A single glutamate stands out on this site, projecting from a helix and met by a cluster of residues from one nanobody loop. It belongs to our target, the HTH-type transcriptional repressor KstR2 C-terminal domain-containing protein from Thermobifida.

Here is the target: MPDRIGDNVEEHLHEVAVDVVVRTLVEPEEVAEHDRRRYRALFHALIEHGQRTGVFASRVSGDLVADFYLGSVRSLGVWCRPEAEDAPASIGQHYARRLLEGLRADAVGAR

And here is our starting nanobody: QVQLQESGGGLVQSGGSLRLSCAASRNIDDILAIGWYRQAPGNQRELVASIFISGRTRYVDSVKGRFTISRDIAENTVYLQMNSLNPEDTAVYYCKGLTYEDGDFYYYWGKGTQVTVSS

Numbering runs sequentially along each chain, with no antibody scheme, which makes that glutamate Glu15. The nanobody's CDR2 covers it and nearby Glu11. CDR1 faces the target's Arg23 and Arg38, while CDR3 lies across its Ile5, Leu42, Ala45 and Leu46.

All the structures and binding outcomes here are computed, and none has been measured. Each round makes one mutation in the baseline, our best nanobody so far, and only improvements carry forward.

## Round 1, in CDR2

We begin with Ile53 to Val, which gives a far poorer predicted binder. Isoleucine rests against the target's Glu15, Val16 and Tyr39, while the valine variant cannot be reliably placed. Valine is just one carbon smaller, so reach may matter here.

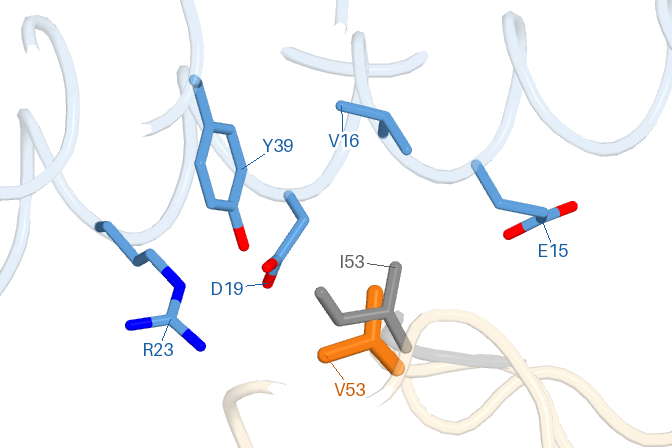
Ile53 to Val, overlaid on the earlier pose, with the old side chain gray, the new one orange and target residues, including Glu15, Val16 and Tyr39, blue. Here and below, any dashes link polar atoms that lie close in one sampled model; the text goes by what most predictions agree on, which may be fewer bonds.

## Round 2, in CDR1

Asp29 to Ser makes a better predicted binder and becomes the baseline. A salt bridge to the target's Arg23 gives way to a backbone hydrogen bond with the same residue. Apparently this position can engage the arginine without a charge.

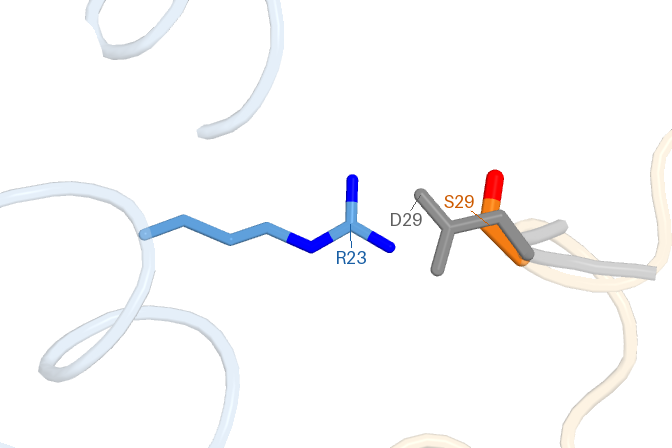
Asp29 to Ser, beside the target's Arg23.

## Round 3, in CDR3

With Tyr100 to Pro, we get a poorer predicted binder. Tyrosine spans the target's Ala41, Leu42 and Ala45, but proline reaches only Leu42. CDR2 loses some packing too, although binder Asp104 gains a salt bridge to target Arg52. Reduced coverage and proline's constrained backbone are both plausible costs.

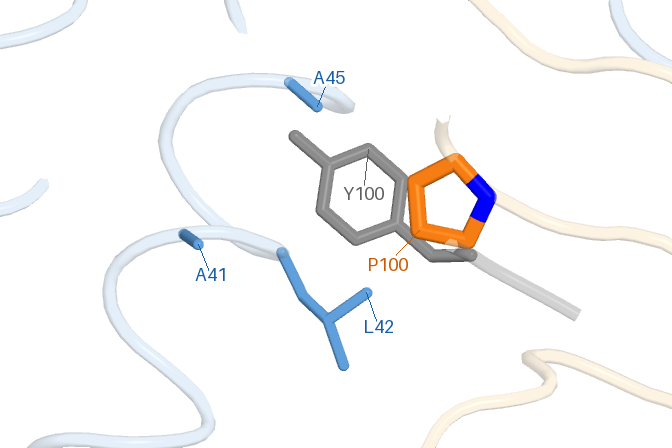
Tyr100 to Pro, with target Ala41, Leu42 and Ala45.

## Round 4, in CDR2

Arg58 to Met yields a much poorer predicted binder. Arginine forms a salt bridge with the target's Glu11, and with methionine no dependable pose emerges. Methionine is long but neutral, which suggests that the charge matters.

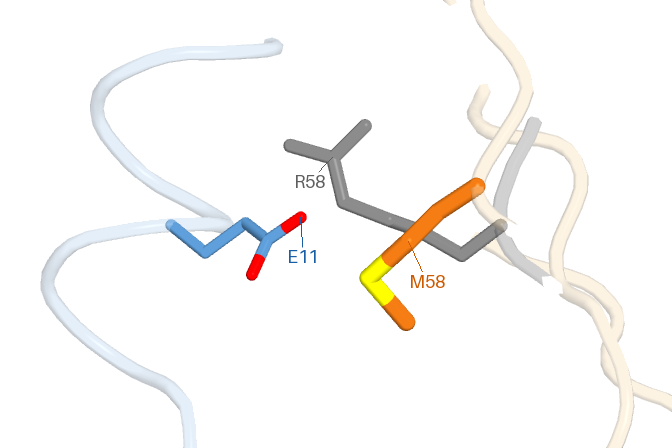
Arg58 to Met, near the target's Glu11.

## Round 5, in CDR3

Changing Tyr106 to His produces a better predicted binder, so we keep it. Neither residue makes lasting contact with the target, but the pose shifts. Binder Ser29 gains a backbone hydrogen bond to target Tyr39, and binder Ser50 meets target Ile5, while the nanobody's Tyr100 and Phe105 give up some packing. These exchanges do not clearly explain the gain.

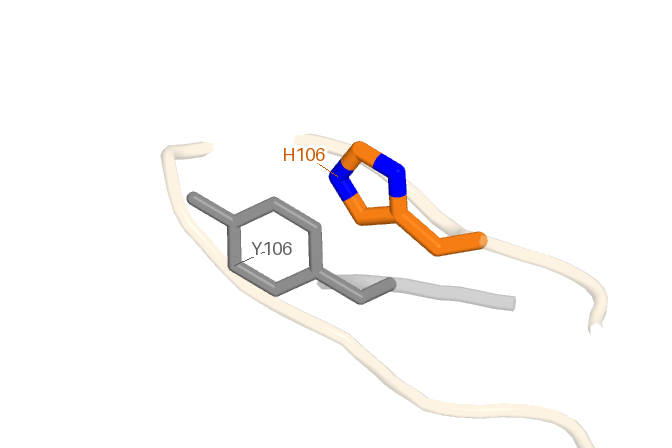
Tyr106 to His, with no target residue near enough to draw.

## Round 6, in CDR2

The Arg58 to Leu variant is a far poorer predicted binder. Leucine cannot form the salt bridge to target Glu11, and the nanobody's placement becomes uncertain. With both hydrophobic replacements faring badly, the case for a charge pair grows.

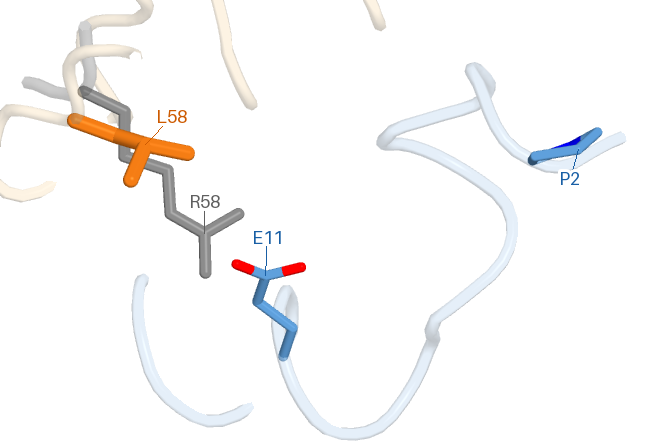
Arg58 to Leu, with target Pro2 and Glu11.

## Round 7, in CDR1

Ala33 to His gives a better predicted binder and joins Ser29 and His106 in the baseline. Alanine touches the target's Ile5, whereas histidine lies against its His12 in a shifted pose. Binder Ser29 returns from target Tyr39 to Arg23, which also gains a salt bridge from binder Asp30, and framework Tyr37 meets target Asp3. Some packing is lost elsewhere, but the ring contact and the new seating may outweigh that.

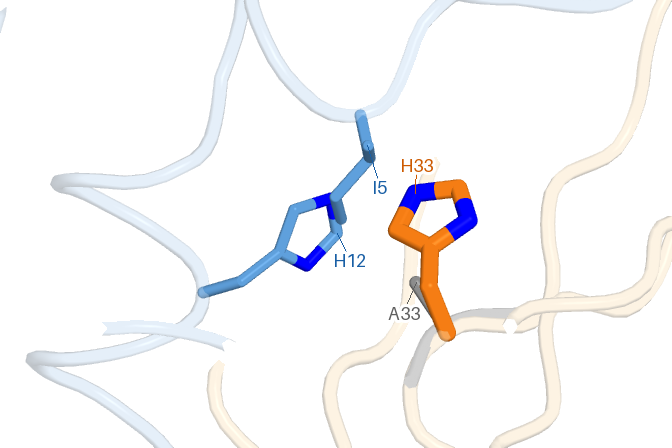
Ala33 to His, with target Ile5 and His12.

## Round 8, in CDR3

Phe105 to His leaves us with a much poorer predicted binder. Phenylalanine sits among the target's Ile5, Leu42, Ala45 and Leu46, while the variant finds no convincing pose. A smaller, more polar ring probably suits this greasy patch badly.

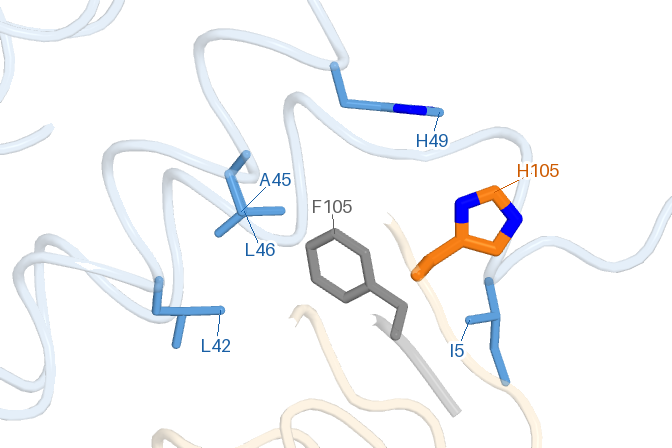
Phe105 to His, with target Ile5, Leu42, Ala45 and Leu46.

## Round 9, in CDR2

Phe52 to Tyr makes a comparable predicted binder, so the baseline keeps phenylalanine. Both rings lie against the target's Glu11, His12 and Glu15, and tyrosine adds a hydrogen bond to Glu11. Losses elsewhere, including the contacts between binder Tyr37 and target Asp3, may cancel that benefit.

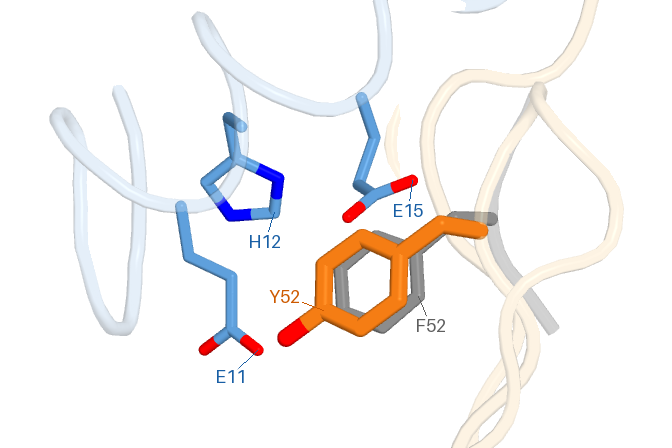
Phe52 to Tyr, with target Glu11, His12 and Glu15.

## Round 10, in CDR2

Next is Phe52 to Lys, a far poorer predicted binder. You might expect lysine to suit the target's Glu11 and Glu15, yet no reliable pose appears. A flexible positive charge seems no substitute for a ring lying across those residues and His12.

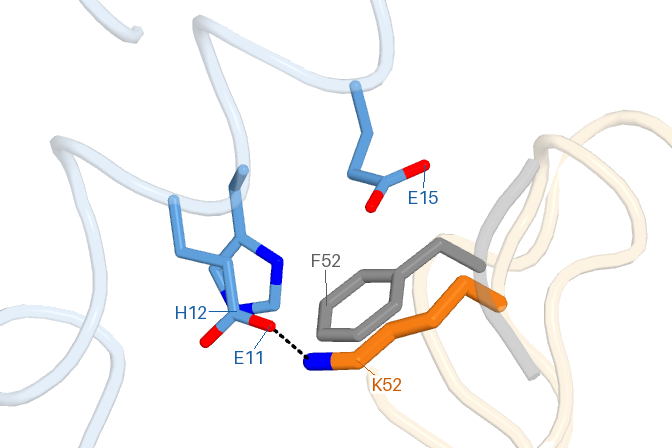
Phe52 to Lys, with target Glu11, His12 and Glu15.

## Round 11, in CDR2

From Ile53 to Asn comes a much poorer predicted binder. In the current baseline, isoleucine touches the target's Val16 and Asp19. Asparagine trades these for a hydrogen bond to target Tyr39, which apparently cannot repay the lost packing.

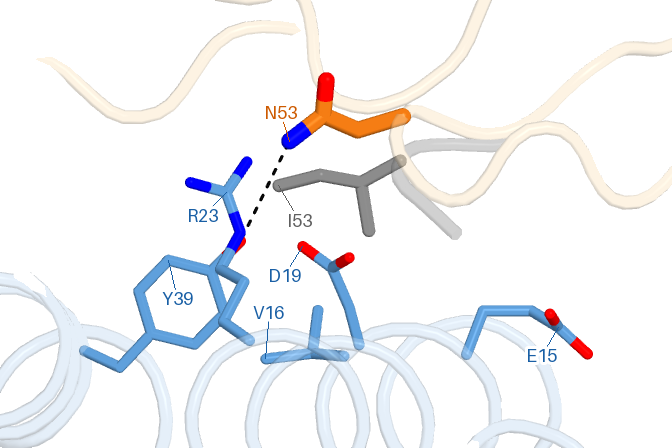
Ile53 to Asn, with target Val16, Asp19 and Tyr39.

## Round 12, in CDR3

Phe105 to Ile results in a far poorer predicted binder. Isoleucine keeps the target's Leu46 and adds its His49, but loses Ile5, Leu42 and Ala45. The pose shifts, and CDR1 lets go of target Arg23. Hydrophobicity alone seems insufficient without the ring's breadth.

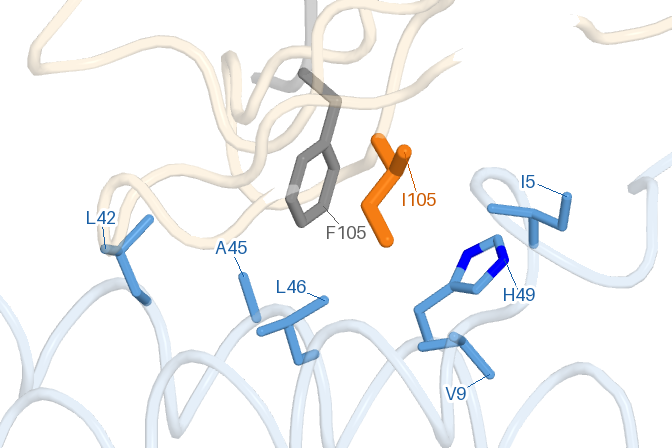
Phe105 to Ile, with target Ile5, Leu42, Leu46 and His49.

## Round 13, in CDR2

When we change Ile53 to Phe, the nanobody is a much poorer predicted binder. The side chain leaves the target's Val16 and Asp19 for its Asp35, Arg38, Tyr39 and Leu42, and CDR1's bonds to target Arg23 disappear. The ring finds new partners, but it may be too bulky for isoleucine's niche.

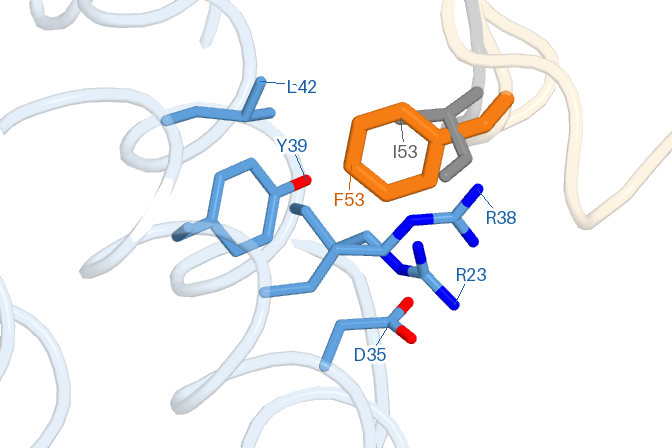
Ile53 to Phe, with the old binder overlaid on the new pose, near target Asp35, Arg38, Tyr39 and Leu42.

## Round 14, in CDR2

Phe52 to Glu makes a far poorer predicted binder. Glutamate still touches the target's Glu15 and hydrogen bonds to its His12, but brings a negative charge close to its Glu11. Repulsion probably compounds the loss of the ring.

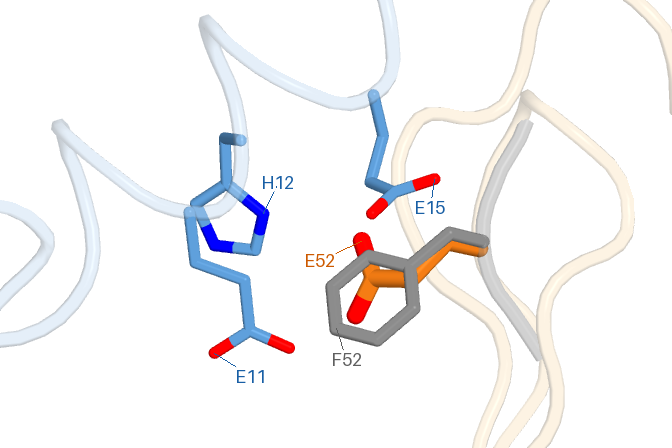
Phe52 to Glu, with target Glu11, His12 and Glu15.

## Round 15, in CDR2

With Phe52 to Asn, we again have a much poorer predicted binder. The ring's seat on target Glu11, His12 and Glu15 gives way to an uncertain pose. Since asparagine is neutral, the missing aromatic surface looks like the common problem at this position.

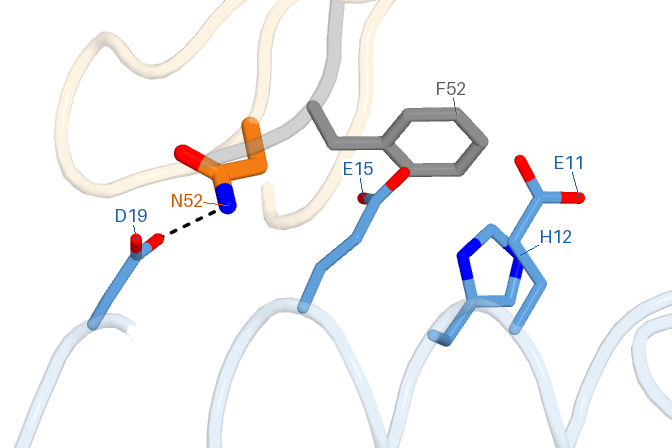
Phe52 to Asn, with target Glu11, His12, Glu15 and Asp19.

## Round 16, in CDR2

The Ser54 to Lys variant is a far poorer predicted binder. Serine hydrogen bonds to the target's Glu15 and nestles against it and Val18. With lysine, no trustworthy arrangement emerges, perhaps because the long side chain lacks room despite its complementary charge.

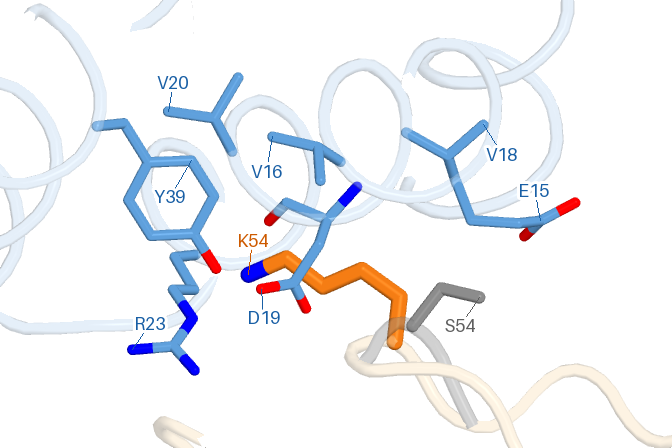
Ser54 to Lys, overlaid on the earlier pose, near target Glu15, Val18 and Asp19.

## Round 17, in CDR3

Leu98 to Gln yields a much poorer predicted binder. Leucine leans on the target's His12. Glutamine keeps that contact and adds hydrogen bonds to His12 and the backbone of target Gly6, but the pose shifts and CDR1 loses its bonds to target Arg23. The local gains may come at the expense of the wider fit.

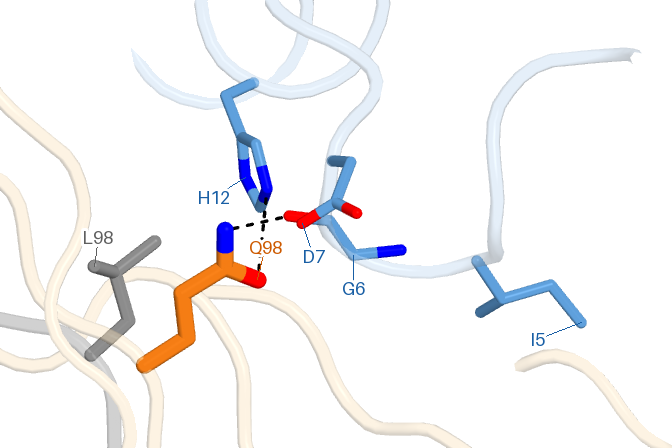
Leu98 to Gln, with target Gly6 and His12.

## Round 18, in CDR3

Phe105 to Arg gives a far poorer predicted binder. The nanobody adopts a different pose, with arginine away from the hydrophobic patch, touching the target's Leu25 and hydrogen bonding to its backbone at Thr24, Glu27 and Gly77. The original patch probably cannot accommodate a charge.

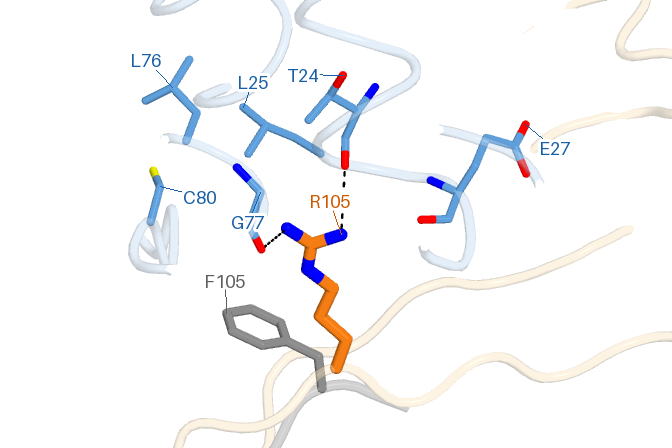
Phe105 to Arg, with the old binder overlaid on the new pose, near target Thr24, Leu25, Glu27 and Gly77.

## What this target wants

Our best design carries Asp29 to Ser, Ala33 to His and Tyr106 to His, and it is a far better predicted binder than the starting nanobody.

Here is its sequence: QVQLQESGGGLVQSGGSLRLSCAASRNISDILHIGWYRQAPGNQRELVASIFISGRTRYVDSVKGRFTISRDIAENTVYLQMNSLNPEDTAVYYCKGLTYEDGDFHYYWGKGTQVTVSS

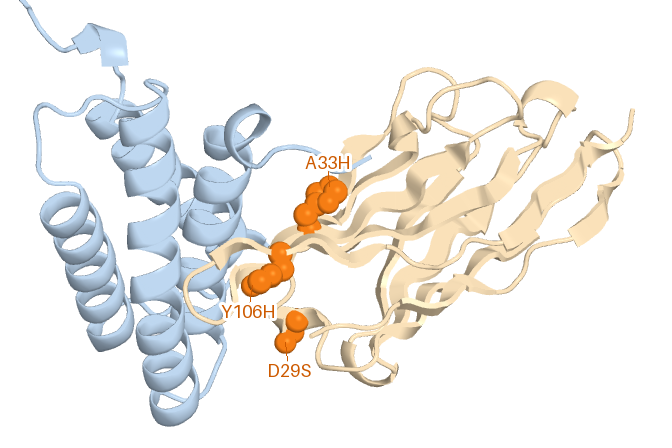
The whole final complex, with the target pale blue, the binder pale orange and the side chains that differ from the start as orange spheres.

In CDR2, the predictions favor an aromatic ring, Phe or Tyr, at 52, isoleucine's particular size and shape at 53, a small serine at 54 beside target Glu15, and arginine at 58 opposite target Glu11. In CDR3, they favor leucine at 98 against target His12, with Tyr100 and Phe105 covering the target's hydrophobic patch. Histidine is preferred at 106, though its effect appears indirect.

In CDR1, they favor Ser29 and His33, facing the target's Arg23 and His12 respectively. The final model also pairs binder Asp30 with target Arg23 and Arg38, and gathers binder Tyr37, Lys96 and Tyr107 around target Asp3, although no round tests those positions.

The predictions argue against giving up the ring at 52, resizing 53, putting a long side chain at 54, removing the charge at 58, or placing proline at 100. They also disfavor polar replacements at 53, 98 and 105, even ones that add hydrogen bonds, and at 105 they prefer a broad nonpolar ring to a smaller branched side chain.